# Reshaping a minibinder's interface with YigZ

The target is YigZ, an IMPACT family protein from Gammaproteobacteria. The site is a mostly helical surface bordered by loops and a stretch of strand.

Target sequence: MKKTYAIPAAMFEHRYEIKKSAFIARVHHCTSKSAAKELLAQARRDYPDARHHCWAYTLGNPLQPHSAAMSDDGEPSGTAGKPILNVLNHSDIGDIMIIVIRYFGGIKLGAGGLVRAYSAASQQAIDLTLMAEHIPKQNFALELDYQDEKNVRHLLDQYKGELLDAHYDSRVTLQISFPIDNQDVLTSMVKANHTMKLSTKN

Starting minibinder, 82 residues: VNEKYVPSKEDYKRMIEIMKRILNGEIKSIDHLTKEEFKLMIKFLIYFDDNDDDDDDDDDDEDFYYLFYYFFDLLFANSFNQ

Predicted structure:
């Protein structure tokens, strides 16, 4: 399973209007249930006169989230939270919470209309949200000859690895951070060069 | 400037294929939609919602409009009842 995935880069808000009702979709990076509760509390403070602060989240890798939840927050059952969650479940985005704040516009939407509005508001907000990468990395210590350092630094640059520290004595010792998803590239380089030594550093 | 989505001829063909797959039982719930199919259904939804005030209510194109909403609600409404 791929460990790298997209996450929201920052909070984003999008307003969707239908039949004079306003649906304000707020997209957050969110990594825990306690963070989700705090984000919801903030949304309630920011929009205290709204009757409904509906929401959903999926936490962790979108291929296999470790936690997911939703809430209709006083809308008819299944008309708000589930539509938002369905949008999240069809996205390649992890560590994400959407809160949709609704202002009633005087025209009833019905259960089908609510499902459509929450789906549309949520999808439009995601489509406009700037994304970043969550790239899980592992730390390694790498011992090598001076002639090989350039190749290792090139590999780090190529795979978005990171040089943490370098020590130069009779040989070179590099402390590196390398993406877990590309770890086989690093181990293959070391295996092909018997003078290199690689160790995991916790 | 103009960010309004308008379905292409290819988009209509893809939507018809989704409808056929719902009818033949290949798509029984939202979870059976690919991400691309899910997004396409939302794009059509937004397009038809934006044109809800269209003065041409008597056009034959209304049949596709009503057919789309029927399949959308069948799939999306049934999912929230389960």
């Amino acid at each position: 399973m791929k460990k790298t995935y997209a996450i929201p880069a920052a909070m984003f808000e999008h307003r969707y209007e239908i039949k004079k009702s306003a649906f304000i979709a707020r997209v957050h990076h969110c990594t825990s249930k306690s963070a989700a509760k705090e984000l919801l509390a903030q949304a309630r403070r920011d929009y205290p006169d709204a009757r409904h602060h509906c929401w959903a989240y999926t936490l962790g890798n979108p291929l296999q989230p470790h936690s997911a939840a939703m809430s209709d927050d006083g809308e008819p059952s299944g008309t708000a939270g589930k539509p938002i969650l369905n949008v999240l479940n069809h996205s390649d985005i992890g560590d994400i919470m959407i809160i949709v704040i609704r202002y009633f516009g005087g025209i009833k939407l019905g259960a089908g209309g609510l499902v459509r509005a929450y789906s549309a508001a949520s999808q439009q907000a995601i489509d406009l949200t700037l994304m970043a990468e969550h790239i899980p990395k592992q730390n390694f210590a790498l011992e090598l000859d001076y002639q090989d350092e350039k190749n290792v630094r090139h590999l780090l640059d190529q795979y978005k690895g990171e040089l943490l520290d370098a020590h130069y004595d009779s040989r070179v010792t590099l402390q590196i951070s390398f993406p877990i998803d590309n770890q086989d590239v690093l181990t293959s380089m070391v295996k092909a060069n018997h003078t290199m030594k690689l160790s995991t550093k916790n | 400037v103009n960010e309004k989505y308008v379905p292409s001829k290819e988009d209509y063909k893809r939507m018809i294929e989704i409808m056929k797959r719902i009818l033949n039982g290949e798509i029984k719930s939202i979870d059976h939609l690919t991400k691309e199919e899910f997004k396409l259904m939302i794009k059509f939804l937004i397009y038809f919602d934006d044109n809800d005030d269209d003065d041409d209510d008597d056009d034959d194109d209304e049949d596709f409009y009503y057919l789309f909403y029927y399949f959308f609600d069948l799939l999306f409404a049934n999912s929230f009842n389960q």

The structures and outcomes described here are all computed predictions, and none has been checked by experiment.

At the start, binder Ile30, Leu33, Lys35 and Phe38 gather around target His90. Further along the binder's second helix, Ile42 and Ile46 lie against the target's Ala120, Gln123 and Gln124 patch. Target Arg116 is surrounded by binder Leu45 and, from the third helix, Tyr69, Phe72 and Asp73. Every swap is in the binder, and each candidate is compared with the baseline, meaning the best design so far.

## A77G and F80L

With A77G and F80L in the third helix, predicted affinity rises. Phe80 rests on target Gly78, whereas the branched Leu80 also reaches target Thr79, Ala111 and Val115. Gly77 just grazes Val115, and binder Ser79 gains a hydrogen bond to the Gly78 backbone. Smaller side chains may let this end of the helix settle closer, though neither swap is tested alone. Both enter the baseline.

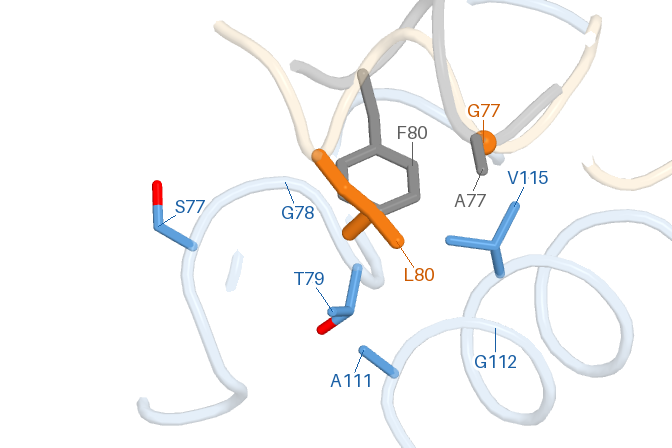
F80L and A77G near target Gly78, Thr79, Ala111 and Val115, with the old binder laid onto the new pose, old side chains gray, new ones orange and target residues blue. In every panel, a dashed line is a polar contact in that particular model; the description keeps to bonds found in a majority of the models.

## D73L and F76H

Combining D73L and F76H is predicted to impair binding severely. In the baseline, Asp73 forms a salt bridge with target Arg116, and Phe76 brushes target Val115 and Ser119. Leucine cannot keep that charge pairing, which may matter in this background, but the candidate has no reliable pose to confirm it. The baseline stands.

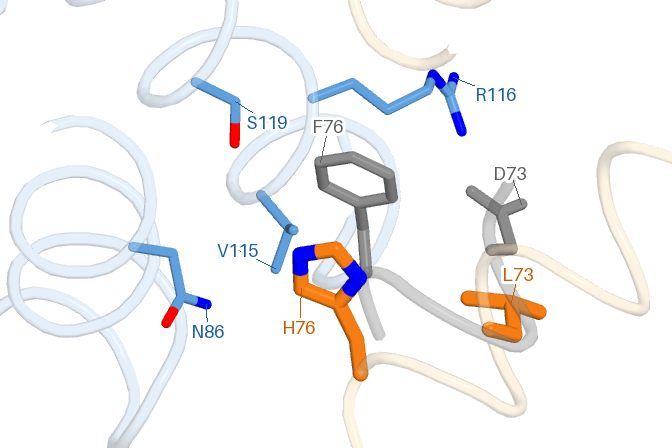
D73L and F76H beside target Asn86, Val115, Arg116 and Ser119.

## V6K and D73F

Predicted affinity falls steeply with V6K and D73F. Val6 sits in a loop without a steady target contact, while the swap at 73 replaces target Arg116's acidic partner with a bulky ring. That makes D73F the likelier cause, although the binder cannot be placed with confidence. Neither swap is kept.

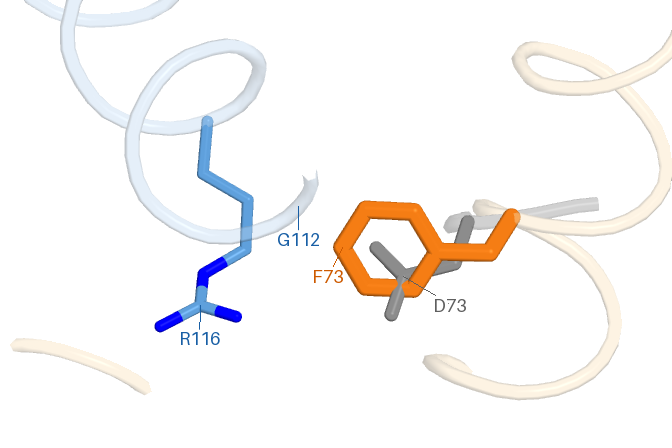
D73F with target Gly112 and Arg116.

## F72Y and F76L

F72Y with F76L also brings a large fall in predicted affinity. Phe72 lies against target Arg116, and tyrosine adds a hydroxyl that needs room and a polar partner. Leu76 removes the ring that skims target Val115 and Ser119. No dependable pose emerges to separate these effects, and both swaps are dropped.

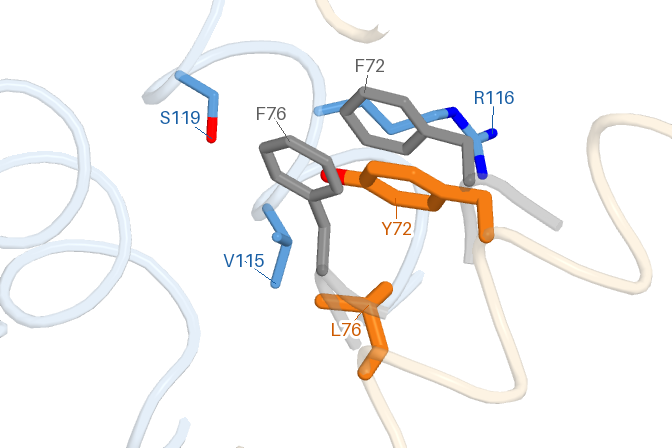
F72Y and F76L next to target Val115, Arg116 and Ser119.

## I30V, F38I and L45P

Together, I30V, F38I and L45P are predicted to impair binding badly, leaving no trustworthy pose. In the baseline, Ile30 and Phe38 cover target Asn86 and His90, Phe38 also meets target Val87, and Leu45 touches target Arg116. The first two swaps shrink that hydrophobic cover, and proline, lacking a backbone NH, probably distorts the second helix. All are discarded.

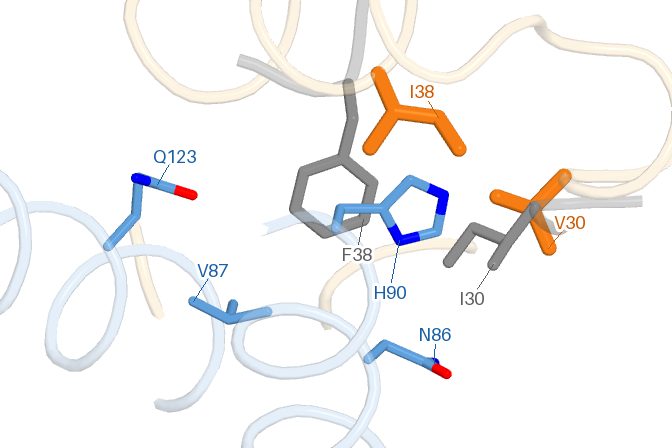
F38I and I30V, laid onto the earlier design's pose, near target Asn86, Val87 and His90.

## I30M, L45M and Y69H

Predicted affinity falls sharply for I30M, L45M and Y69H. Met30 keeps the backbone hydrogen bond to target His90 but loses isoleucine's packing there and on target Asn86. Met45 extends from target Arg116 to Ser119 and Ala120, and His69 stays on Arg116. Binder Asp49 and Ser79 also lose hydrogen bonds to the target. These losses apparently outweigh Met45's wider reach, and the baseline is unchanged.

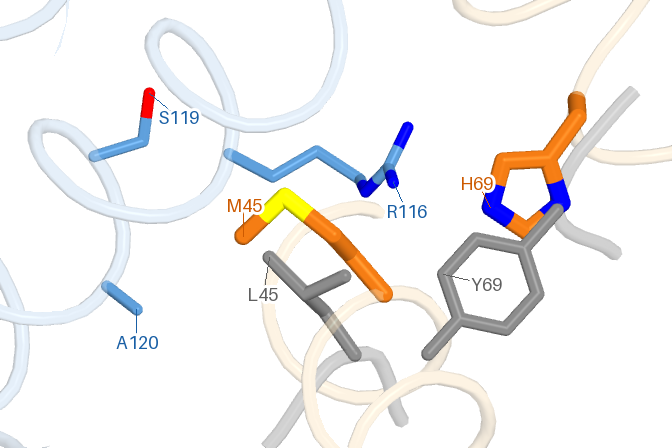
L45M and Y69H around target Arg116, Ser119 and Ala120.

## I30L, L33F and F38Y

The candidate carrying I30L, L33F and F38Y is predicted to impair binding greatly and is set aside. All three positions adjoin target His90, Leu33 only lightly. Shifting a branch, adding a ring and adding a hydroxyl could crowd this corner, but with the pose uncertain, that remains a guess.

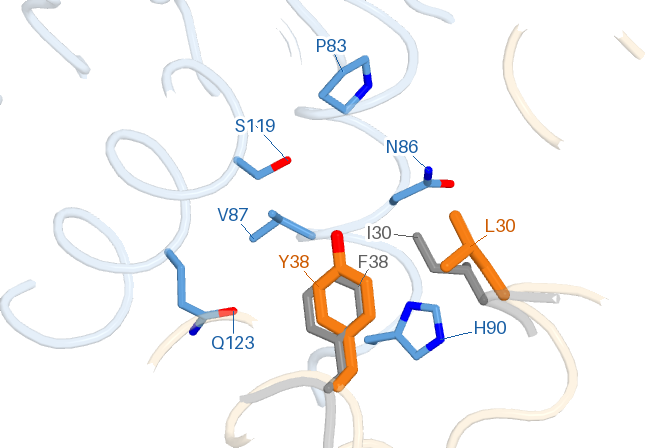
F38Y and I30L by target Pro83, Asn86, Val87 and His90.

## T34A, Y69F and D73E

With T34A, Y69F and D73E, predicted affinity falls a long way. Yet Ala34 still skims target His90, Phe69 still leans on target Arg116, and Glu73 preserves the salt bridge. Elsewhere, binder Ile42 leaves target Ser119 and binder Ser79 leaves target Lys82. These modest changes do not explain so large a loss. The swaps are not retained.

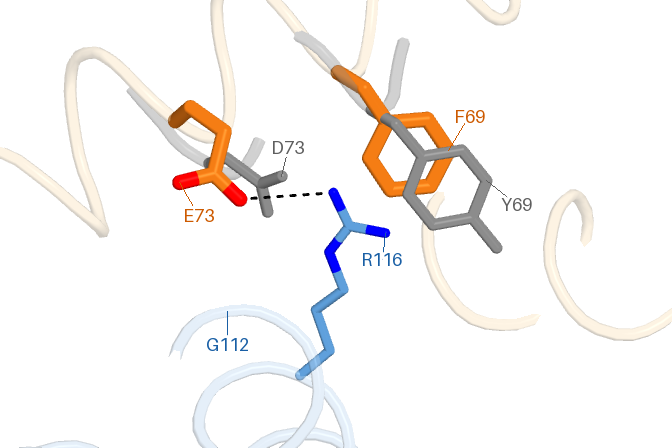
D73E and Y69F alongside target Gly112 and Arg116.

## I42M, F48A and D49L

In the second helix, I42M, F48A and D49L are predicted to improve binding. Met42 meets target Ser119 and Gln123 just as isoleucine does, and position 48 has no steady contact before or after. Asp49 touches target Ile18 and hydrogen-bonds to target Tyr16. Leu49 gives up that bond but nestles against both residues and target Arg116.

A nonpolar side chain plausibly suits this patch, since arginine's long stem also offers hydrophobic surface. The credit belongs to the set, however, and all three join the baseline.

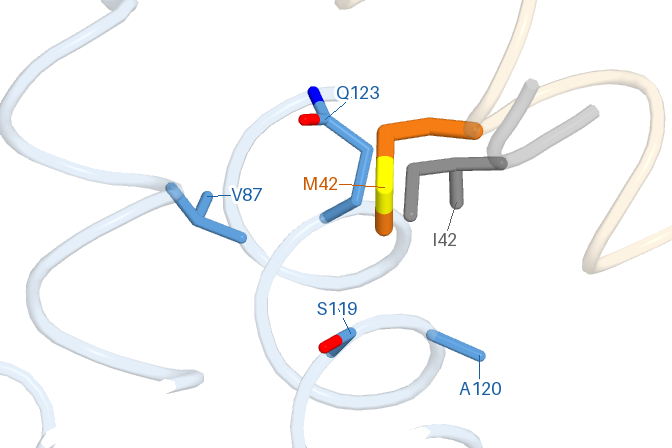
I42M among target Val87, Ser119, Ala120 and Gln123.

## M19A, E62K and F76H

Predicted affinity holds about level with M19A, E62K and F76H. Binder positions 19 and 62 make no lasting target contact in either form. His76 sits more firmly on target Val115 than Phe76 does, so histidine seems tolerated here, without a clear benefit. Nothing is carried forward.

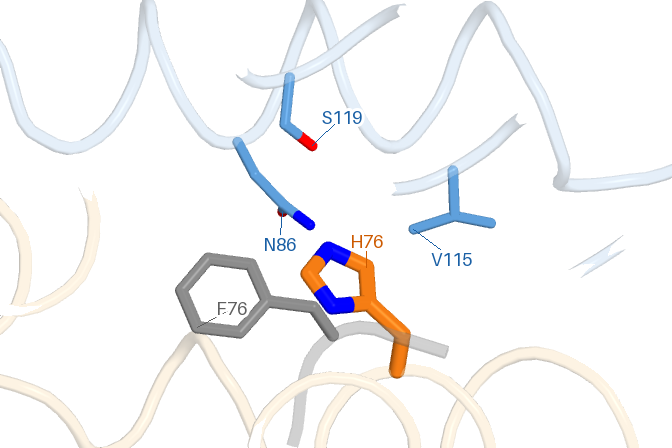
F76H near target Asn86, Val115 and Ser119.

## D63E and F72Y

D63E plus F72Y is predicted to impair binding. Position 63 stays clear of the target. Tyr72 remains against target Arg116 and adds a hydrogen bond to target Ser119, while binder Lys35 loses its packing on target Asp92. The new bond may not repay the cost of stripping water from the hydroxyl. The baseline stays.

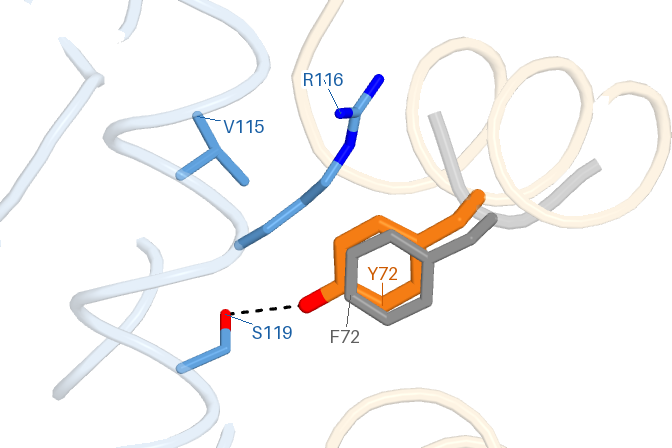
F72Y facing target Val115, Arg116 and Ser119.

## D52E, D73L and F76H

Predicted affinity rises with D52E, D73L and F76H. Leu73 trades the salt bridge to target Arg116 for nonpolar contact with target Gly112 and Val115. His76 hydrogen-bonds to the backbone of target Gly78 and fits against target Lys82, Pro83 and Val115, using a ring that can both pack and bond. In a binder loop, Glu52 comes just within reach of target Ile18 and Lys19.

The same D73L and F76H pair fares very poorly on the earlier baseline. Its value therefore seems to depend on the second-helix swaps, on Glu52, or on both. This candidate becomes the baseline.

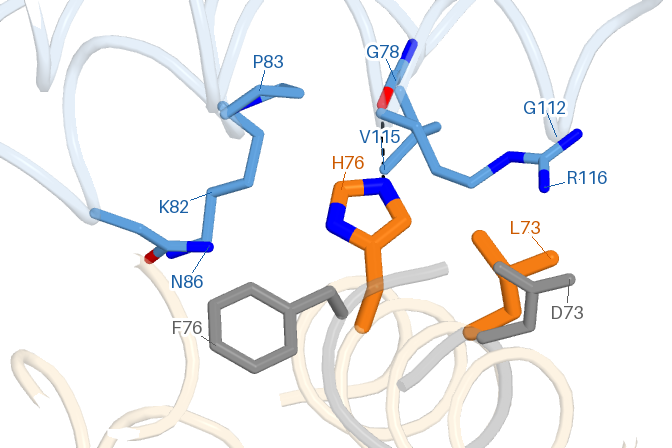
F76H and D73L with target Gly78, Lys82, Pro83, Gly112, Val115 and Arg116.

## L67M, Y69T and F72Y

L67M, Y69T and F72Y make predicted affinity fall heavily. Position 67 is off the interface, and the short Thr69 hardly reaches target Arg116. Tyr72 again bonds to target Ser119 but gives up phenylalanine's packing on target Val115 and Arg116. Lost aromatic cover is a likely cause, despite a new salt bridge from binder Glu52 to Arg116. None is adopted.

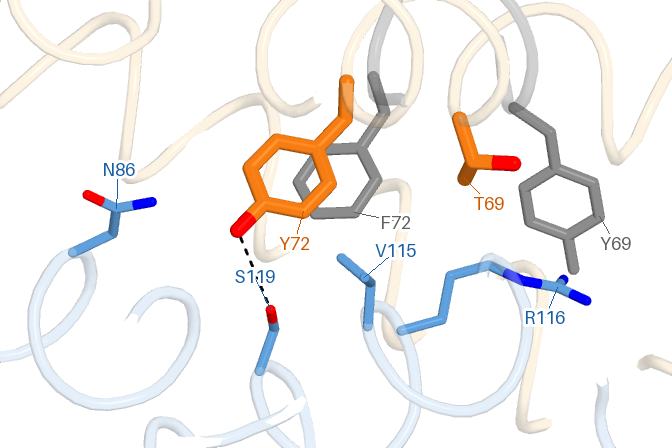
F72Y and Y69T around target Val115, Arg116 and Ser119.

## K35Y, I46W and H76M

Swapping in K35Y, I46W and H76M is predicted to impair binding drastically. Tyrosine cannot reproduce Lys35's salt bridge to target Asp92, nor methionine the His76 side chain's hydrogen bonding. Tryptophan may also be too large for Ile46's place against target Ala120, Gln123 and Gln124. No credible pose is available to check these ideas, and the baseline holds.

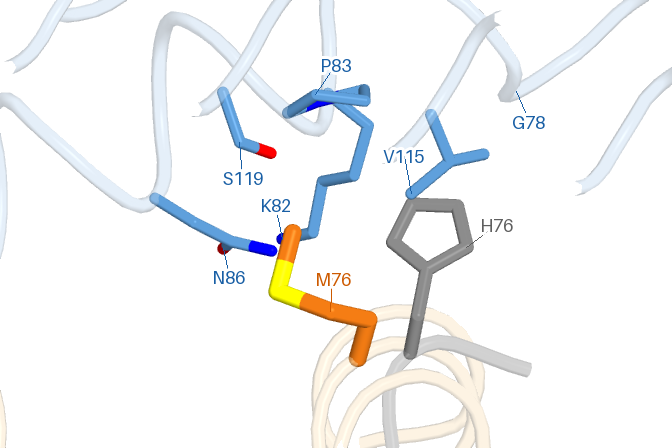
H76M beside target Gly78, Lys82, Pro83 and Val115.

## K35H, H76L and L80K

For K35H, H76L and L80K, predicted affinity falls far below the baseline. His35 hydrogen-bonds to target Asp92 and the Asn89 backbone, but the salt bridge is gone. Leu76 touches target Asn86 and Val115 and bonds through its backbone to target Lys82, losing the bond to target Gly78. Lys80 abandons leucine's contacts with Gly78 and Lys82. Both ends of the interface may suffer, and the candidate is dropped.

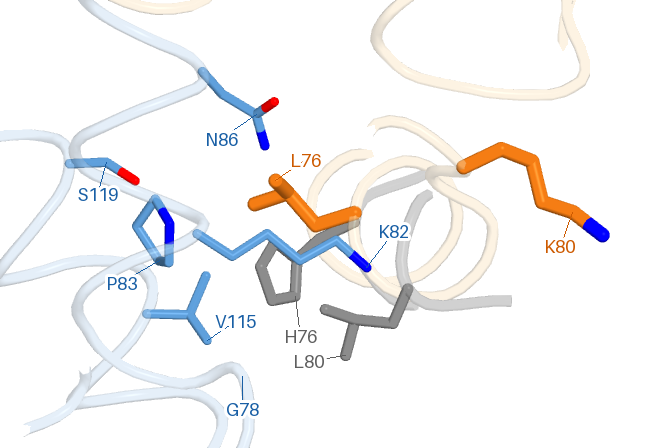
H76L and L80K near target Gly78, Lys82, Asn86 and Val115.

## K13E and D57M

K13E and D57M leave predicted affinity essentially unchanged. Position 13 is in the binder's first helix and 57 is in a loop. Neither engages the target before or after, which probably explains why the charge changes matter so little. They are not kept.

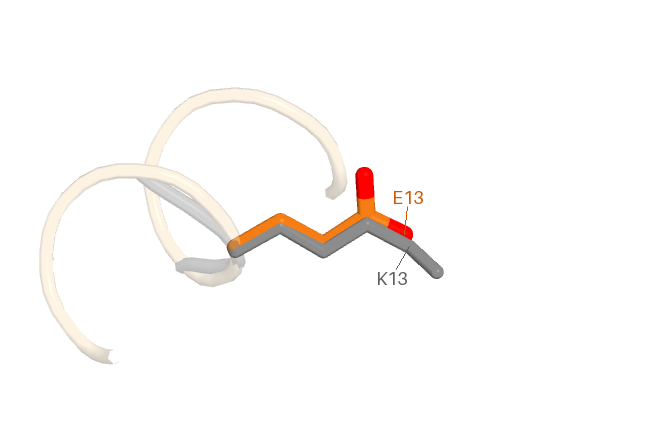
K13E, with no target residue close enough to be drawn.

## T34V, F38Q and L80V

The set T34V, F38Q and L80V is predicted to impair binding strongly and is rejected. Thr34 only skims target His90, but Gln38 replaces the ring covering target Asn86, Val87 and His90 with a polar amide. Val80 shortens the side chain that reaches target Gly78 and Lys82. Lost packing is a reasonable inference, though the new pose is unresolved.

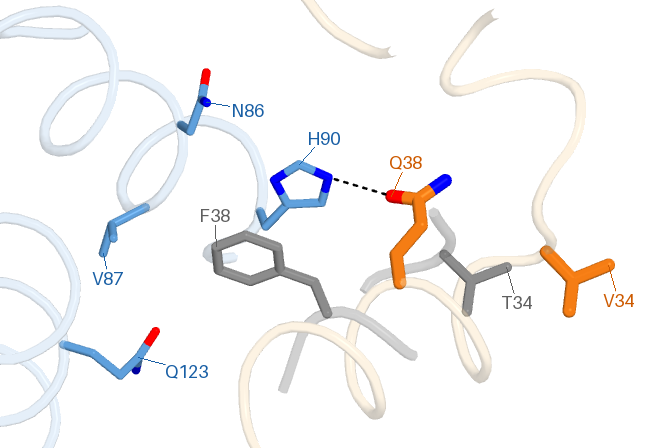
F38Q and T34V by target Asn86, Val87, His90 and Gln123.

## What YigZ wants from a binder

The best design carries I42M, F48A, D49L, D52E, D73L, F76H, A77G and F80L. Its predicted affinity is far above the start, and its interface is modelled with confidence.

Best design: VNEKYVPSKEDYKRMIEIMKRILNGEIKSIDHLTKEEFKLMMKFLIYALDNEDDDDDDDDDEDFYYLFYYFFLLLHGNSLNQ

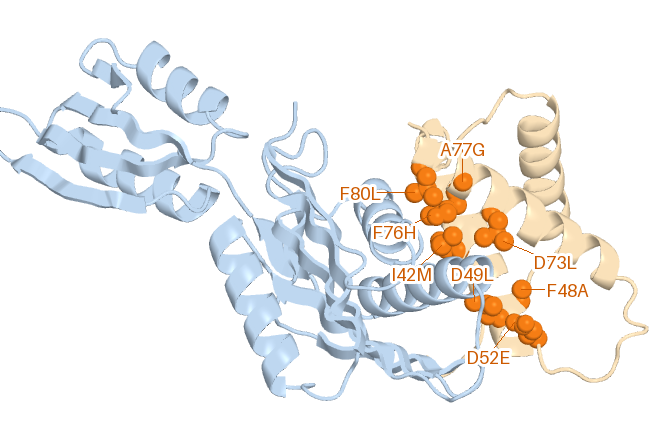
The whole complex, with the target pale blue, the binder pale orange and side chains that differ from the start as orange spheres.

Around target His90, the predictions favor keeping binder Ile30 and Phe38 for packing, the backbone hydrogen bonds from positions 30 and 33, and a positive Lys35 opposite target Asp92. Along the second helix, they favor nonpolar Met42, Leu45, Ile46 and Leu49 against the target helix running from Arg116 to Gln124.

In the third helix, they favor aromatic Tyr69 and Phe72 over target Arg116, with His76 and Leu80 by target Gly78 and Lys82. Leu73 suits target Gly112 and Val115, but its pairing with His76 is favored only once the other swaps are present.

The predictions argue against tyrosine at 72, proline within the second helix, and disturbing positions 30, 35, 38 or 69. Every candidate with such a change falls behind, though these swaps always come in groups, so individual blame is uncertain. An added hydrogen bond or salt bridge is no assurance of better predicted binding, especially when packing is lost along with it.